Q: What are the target and the starting design?

A: The target is an ArnR1-like winged helix-turn-helix domain-containing protein from Adhaeribacter, possibly just one domain of it. The binder is a nanobody, numbered sequentially along its chain. All structures and binding effects here are predicted from modelled interfaces, not measured.

Target: MVASKEIIPLDDVKKEMLEFCLEPHNQKTILEHIRVPVSTDNYKRYVAVLLKQRFIKSDQERNRNSIKQQYVITQKGLNYLKSIS

Starting nanobody: QVQLQESGGGLVQAGGSLRLSCTVSGRLSRSHLIGWFRQAAGKGREFVAAMIFEVGIIYHTDSVKGRFTISKDSAKNTMYLQMNSLKPEDTAVYYCAHAASPSNRGYAEAYDNWGQGTQVTVSS

Backbone model:
């Protein structure tokens, strides 16, 4: 029997990520909050996708690509949370 | 530290209604959750409903959905629990409580401050 490792789907953690981002947080604390390893792949898989979909936004304009860059929920993200509550 | 005071409890006939109030003092951030729990005699505290107060996102347990409504008056810094179609099994001490995050909102252990409670008694 072959066991496979499965990546946690974004849809399984999206609500938790958006609730966490009601306050600004950096990528490390976001990934730790959903209990996945802090890595470039997981940044791309979770944080970057929510950014692209405009559910979260950068909190500081001057610090793009910094590990200290913070992210906060958008109005689209708030509307999403209200729709599923 | 956030402080909480409940009011509005009392005795009511089955099928009746009550509105509970939870007045909040102190500062609330956008992630802060104010929840309602209830505790029947001899039982643990049961999650009823909660609101992320500043943004108005609402959560209910299934057993009260449709009968209980949570709302707020931001000017008075007060959250309300409107309880309709009350049943004897709704009899409990009702508490409001604060948590800094909506994570684990159904678990009393996630809440860091509690009001004194208000008794609701529903007679048959």
């Amino acid at each position: 029997m072959v066991a496979s490792k499965e990546i946690i789907p974004l849809d399984d953690v999206k609500k938790e990520m958006l609730e966490f981002c009601l306050e600004p947080h950096n990528q490390k604390t976001i990934l730790e909050h959903i209990r996945v390893p802090v890595s470039t792949d997981n940044y791309k898989r979770y944080v970057a996708v929510l950014l692209k979909q405009r559910f979260i936004k950068s909190d500081q304009e001057r610090n793009r690509n910094s590990i200290k860059q913070q992210y906060v929920i958008t109005q689209k993200g708030l509307n999403y949370l209200k729709s599923i509550s | 530290q956030v402080q909480l005071q409940e009011s509005g409890g009392g005795l009511v006939q089955a099928g009746g209604s009550l509105r509970l109030s939870c007045t909040v003092s102190g500062r609330l951030s956008r992630s802060h959750l104010i929840g309602w729990f209830r505790q029947a005699a001899g039982k643990g505290r049961e999650f009823v409903a909660a609101m992320i107060f500043e943004v108005g996102i609402i959560y209910h347990t299934d057993s009260v959905k449709g009968r209980f409504t949570i709302s707020k008056d931001s000017a008075k810094n007060t959250m309300y629990l409107q309880m309709n179609s009350l049943k004897p099994e709704d009899t409990a001490v009702y508490y409001c409580a604060h948590a800094a995050s909506p994570s684990n909102r159904g678990y009393a252990e996630a809440y860091d401050n509690w009001g004194q409670g208000t008794q609701v008694t529903v007679s048959s």

Q: How does the nanobody sit?

A: In CDR1, Ser29, Arg30 and Ser31 meet the target's Leu22 and Glu23. In CDR2, Ile52 rests on target Leu22, Val55 and Ile57 cover the helical Leu78, Leu81 and Lys82, and Tyr59 hydrogen-bonds to Glu19. From CDR3, Pro102 packs against that glutamate, and Arg105 forms a salt bridge with it, close to the target's like-charged Lys15.

Q: How would S29R, R30I, Y59Q and S103F change engagement with the target?

A: They are predicted to strengthen it. Arg29 turns a hydrogen bond with target Glu23 into a salt bridge. Ile30 trades hydrogen bonds for packing on target Leu22, while Gln59 gives up the bond to Glu19 and only grazes Lys15. Ser103 hardly reached target His33, but Phe103 lies against Glu19, Phe20 and His33. Charge pairing and added nonpolar contact plausibly help, though the pose shifts and no substitution can be credited alone. This becomes the parent sequence.

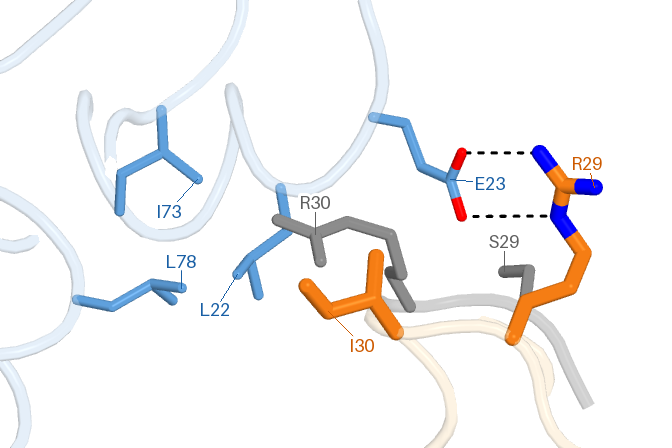
R30I and S29R near target Leu22, Glu23, Ile73 and Leu78, with old side chains gray, new ones orange and target residues blue. Dashes in these pictures mark polar contacts in a single prediction; some don't hold up in repeat predictions, and the text doesn't count them.

Q: Do R29H and F103N make the binder stick better?

A: No, predicted binding is far worse, and no reliable pose emerges. Histidine is shorter than arginine and mostly neutral, a poor salt-bridge partner for target Glu23. Asparagine lacks the ring that covered target Phe20 and His33. Either could be responsible.

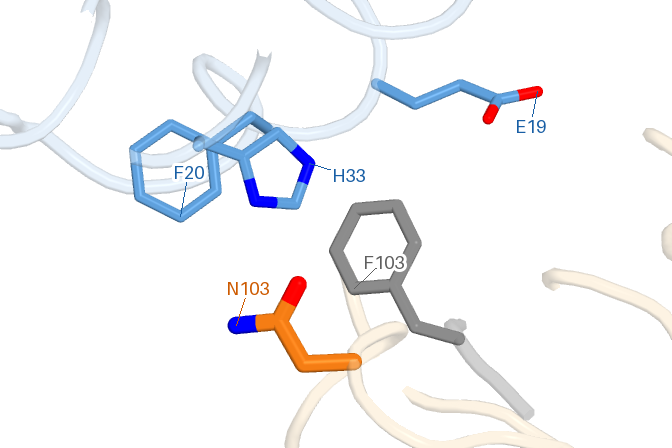
F103N beside target Glu19, Phe20 and His33.

Q: Would R29E, I30R, I57L and F103H be worth keeping?

A: No, predicted binding declines, and the binder's placement is uncertain. Glu29 would face target Glu23 with a like charge. The other substitutions alter side chains that packed on target Leu22, Leu81 and Phe20, so repulsion is only one candidate.

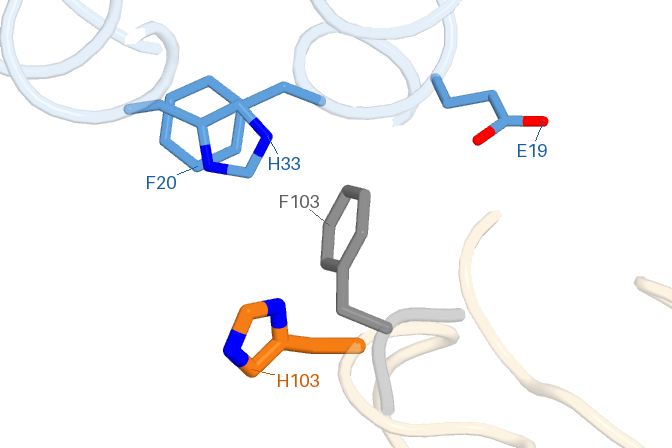
F103H laid onto the parent's pose, near target Glu19, Phe20 and His33.

Q: After R29N, I57M, Q59Y and R105W, does the binder attach better?

A: No, it is predicted to attach far less well, with no dependable pose. Removing both arginines removes the charges that paired with target Glu23 and Glu19. That seems a likely cost, but the changes at binder positions 57 and 59 cannot be cleared.

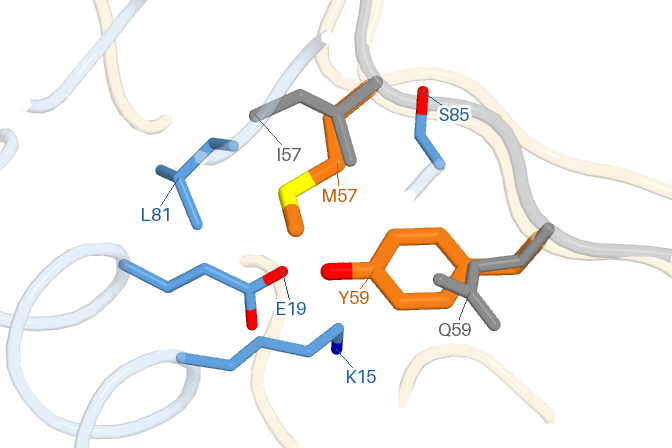
I57M and Q59Y laid onto the parent's pose, near target Lys15, Glu19, Leu81 and Ser85.

Q: I only have budget for improvements. Does the mutant with R29E, S31T, F103Y and R105S qualify?

A: It doesn't; predicted binding goes down and the pose is unresolved. Both salt-bridging arginines go again, probably a poor match for this acidic patch. Thr31 adds a methyl where serine bonded to target Glu23, and Tyr103 adds a hydroxyl to the ring, with unknown separate effects.

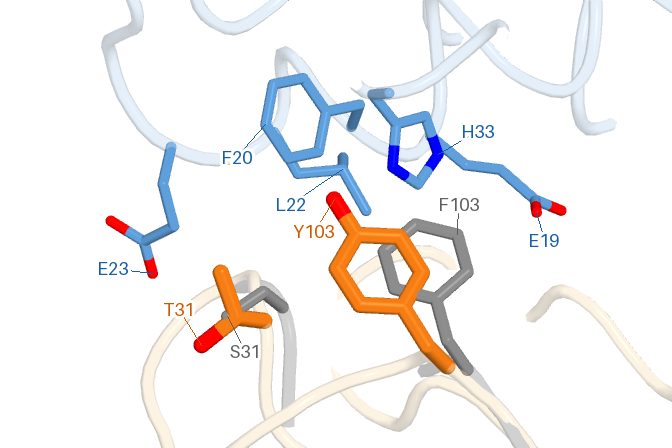
F103Y and S31T laid onto the parent's pose, near target Glu19, Phe20, Leu22, Glu23 and His33.

Q: What do E54V and N104G do to engagement?

A: They strengthen it in the prediction. Neither position touches the target steadily, before or after, although the binder's Pro102 gains packing on target Leu22. Shedding a negative charge or freeing the CDR3 backbone might help, but the contacts do not settle it. Both substitutions join the parent sequence.

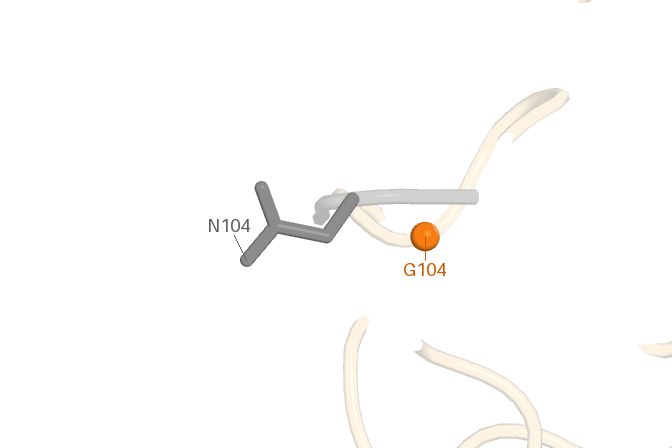
N104G, with no target residue close enough to be drawn.

Q: Does the binder stick better with P102G and F103Y?

A: No, modelled binding is far worse, without a trustworthy pose. Pro102 packed on target Glu19 and Leu22. Glycine removes that surface and may leave the loop too flexible beside Gly104. The hydroxyl on Tyr103 could also fit poorly near target Phe20 and His33.

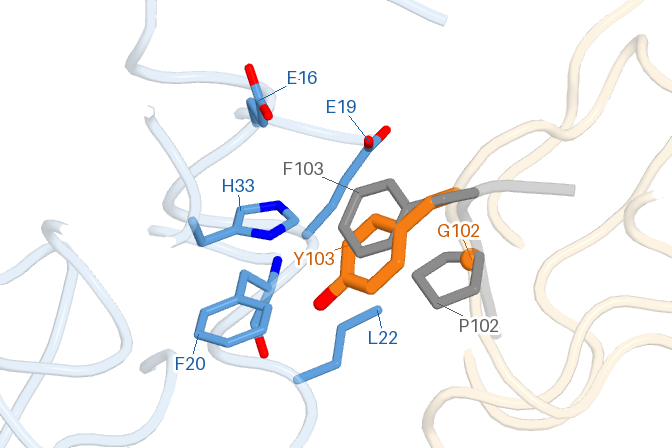
F103Y and P102G near target Glu16, Glu19, Phe20, Leu22 and His33.

Q: Are S31Y, I57V, I58H and Q59Y worth adopting?

A: No, predicted binding declines sharply, and the binder finds no clear position. Tyrosine may be too large where Ser31 fitted against target Leu22 and Glu23, and Val57 offers less surface to Leu81 and Lys82. Binder residues 58 and 59 had only glancing contacts.

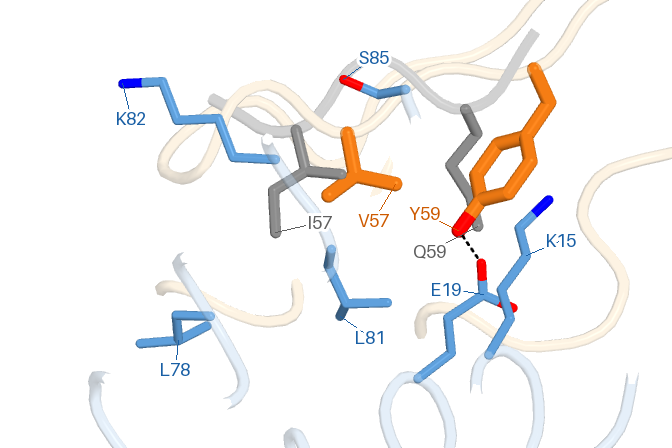
I57V and Q59Y near target Lys15, Glu19, Leu78, Leu81, Lys82 and Ser85.

Q: Does it attach better after V55D?

A: No, it is expected to attach far less well, and the pose becomes uncertain. Val55 packed on target Leu78 while its backbone hydrogen-bonded to Lys82. Aspartate would press a charge against the leucine, a cost the nearby lysine apparently cannot offset.

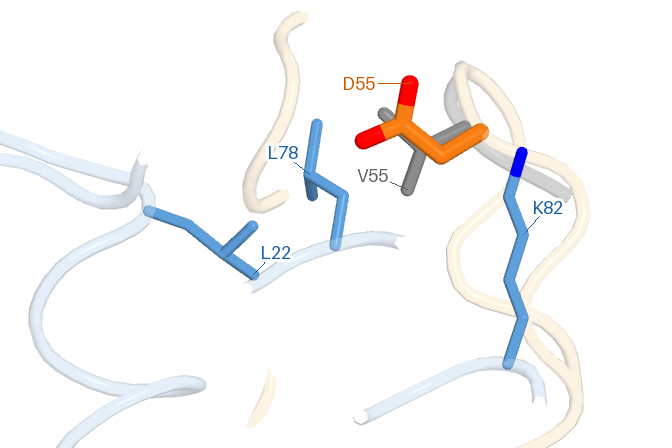
V55D laid onto the parent's pose, near target Leu22, Leu78 and Lys82.

Q: Do I58S and A100L earn a place in the budget?

A: They do; predicted binding goes up. Ser58 just brushes target Ser85, as isoleucine did, and position 100 still makes no steady contact. Elsewhere, binder Ile52 gains packing on target Glu19 and Gln59 hydrogen-bonds to Lys15, while Ser31, Pro102 and Phe103 each lose some packing. The benefit may come indirectly from the loops resettling. This mutant is the new parent sequence.

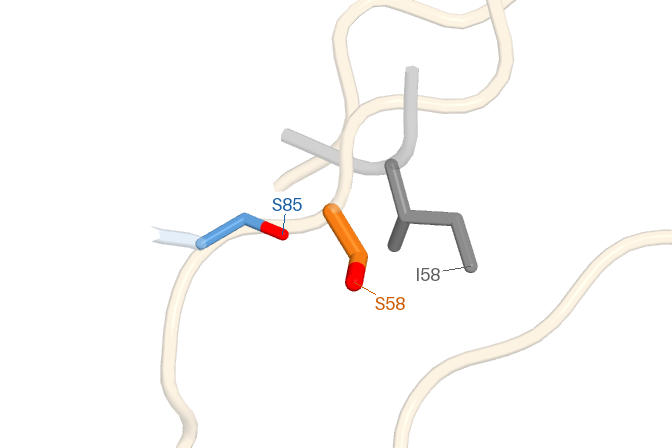
I58S beside target Ser85.

Q: How would I52V change engagement?

A: It is predicted to weaken it greatly, leaving no reliable pose. Ile52 packed against Glu19 and Leu22 on the target's helix. Valine is similarly nonpolar and branched but one carbon shorter, which suggests that reach matters here.

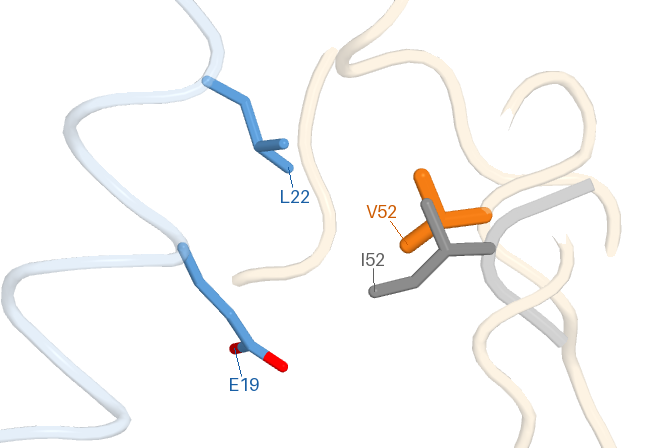
I52V beside target Glu19 and Leu22.

Q: Does E109Y make the binder stick better?

A: Yes, it improves predicted binding. Glu109 only skimmed the target's Val2 and Ala3. Tyr109 packs on Lys5, Glu6 and Ile8 in the target's N-terminal loop and hydrogen-bonds to the Glu6 backbone. The binder's Tyr107 also gains contact with target Glu6, and Phe103 with Glu16. Tyrosine probably suits this loop by offering both a broad ring and a hydrogen-bonding group. It enters the parent sequence.

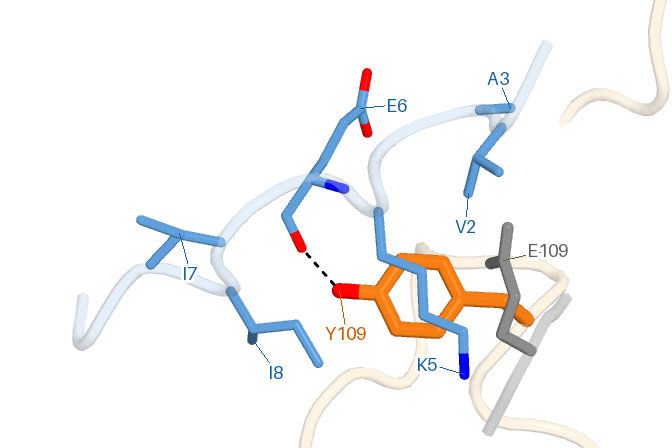
E109Y near target Val2, Ala3, Lys5, Glu6, Ile7 and Ile8.

Q: Would you keep S31W, I57S, S58L and R105H?

A: No, computed binding falls steeply, with no settled placement. Trp31 cannot reproduce serine's compact hydrogen bond to target Glu23. Ser57 offers little packing to Leu81 and Lys82, and His105 is unlikely to sustain the salt bridge to Glu19. Their shares of the loss are unknown.

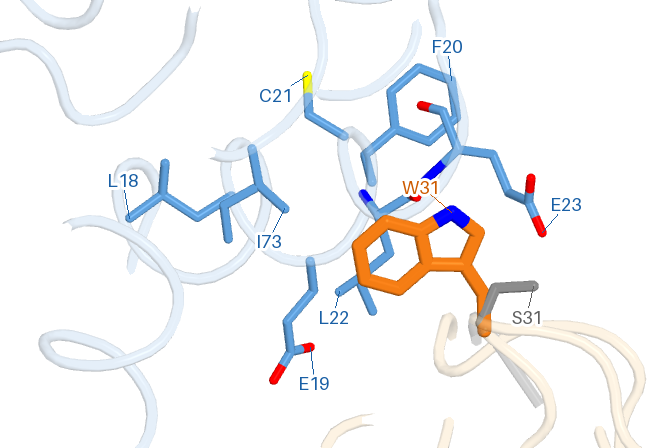
S31W laid onto the parent's pose, near target Leu18 through Glu23 and Ile73.

Q: Is attachment better after I57P?

A: No, it is predicted to be far worse, and the pose is in doubt. Ile57 lay against target Leu81 and Lys82. Proline reaches less far and constrains the backbone, so it may both lose that packing and distort CDR2.

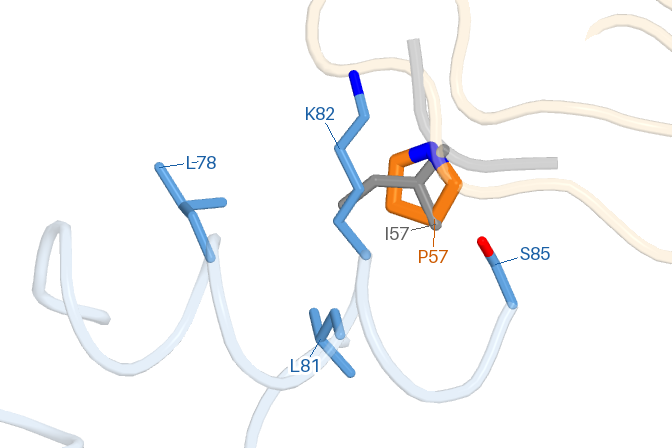
I57P laid onto the parent's pose, near target Leu78, Leu81, Lys82 and Ser85.

Q: Does the pair I57Y and R105Y qualify for the budget?

A: It doesn't; predicted binding drops heavily, without a credible pose. Tyr57 may crowd target Leu81 and Lys82, where isoleucine fitted. Tyr105 removes the like charge near target Lys15, but also the salt bridge to Glu19.

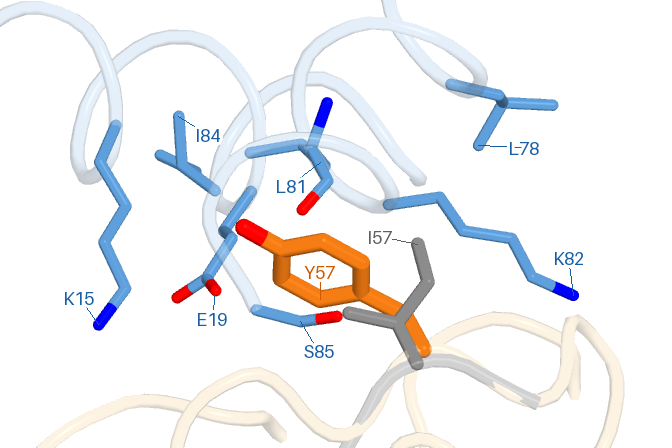
I57Y laid onto the parent's pose, with target residues including Leu78, Leu81, Lys82 and Ser85.

Q: How do Y107K and Y109F affect engagement?

A: They weaken it greatly in the prediction. Tyr107 packed on target Glu6, Ile8 and Pro9, next to Tyr109, but neither replacement holds steady contact. The binder's Phe103 leaves target Ile8 for Glu19 and Phe20. The tyrosines seem to hold the N-terminal loop together, though losing the ring at 107 cannot be separated from losing the hydroxyl at 109.

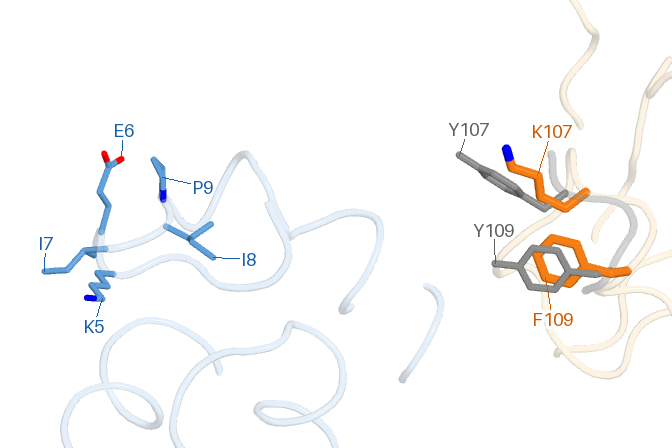
Y109F and Y107K beside target Lys5 through Pro9.

Q: Do I52R, V54E, F103S and Y109E make it stick better?

A: No, predicted binding is far worse, and no firm pose remains. Arg52 puts a long, charged side chain where isoleucine packed on target Leu22. The others restore starting residues, removing the rings that met target Ile8, Glu16, His33 and their neighbors. Several losses probably add up.

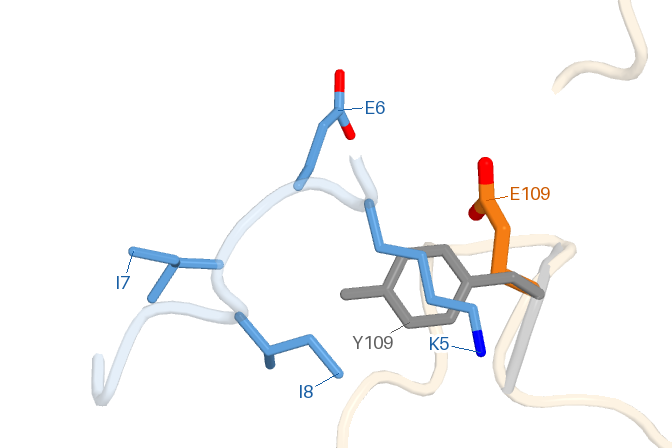
Y109E laid onto the parent's pose, near target Lys5, Glu6, Ile7 and Ile8.

Q: Which design comes out best?

A: The one carrying S29R, R30I, E54V, I58S, Y59Q, A100L, S103F, N104G and E109Y. It is predicted to bind far better than the start, with a confidently modelled interface.

Final nanobody: QVQLQESGGGLVQAGGSLRLSCTVSGRLRISHLIGWFRQAAGKGREFVAAMIFVVGISQHTDSVKGRFTISKDSAKNTMYLQMNSLKPEDTAVYYCAHALSPFGRGYAYAYDNWGQGTQVTVSS

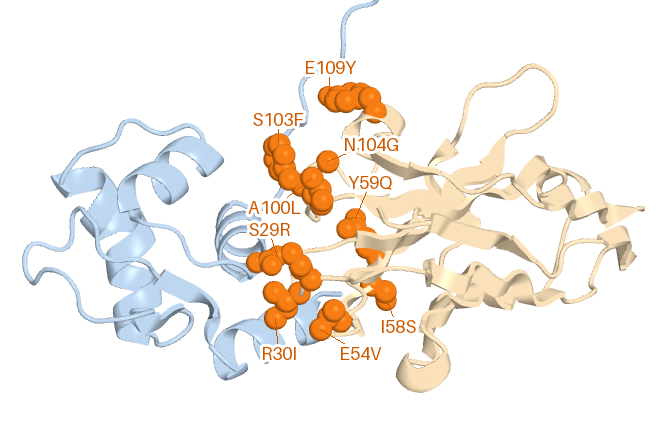
The final complex, with the target pale blue, the binder pale orange and side chains that differ from the start as orange spheres.

Q: What does this target want from a binder?

A: The predictions favor nonpolar side chains of the right size against its helices: Ile30 and Ile52 on target Leu22, Val55 on Leu78, Ile57 on Leu81 and Lys82, and Pro102 on Glu19. They favor Arg29 and Arg105 opposite target Glu23 and Glu19, with small, polar Ser31 bonding to Glu23 and Gln59 to Lys15. In CDR3, they favor rings, with Phe103 against target Ile8, Glu16 and His33, and Tyr107 and Tyr109 along the N-terminal loop.

Single substitutions give the clearest predictions: keep tyrosine at binder position 109, and avoid valine at 52, aspartate at 55 and proline at 57. Combined substitutions also argue, less directly, against enlarging Ser31, replacing Phe103 or either tyrosine, or giving up the salt-bridging arginines.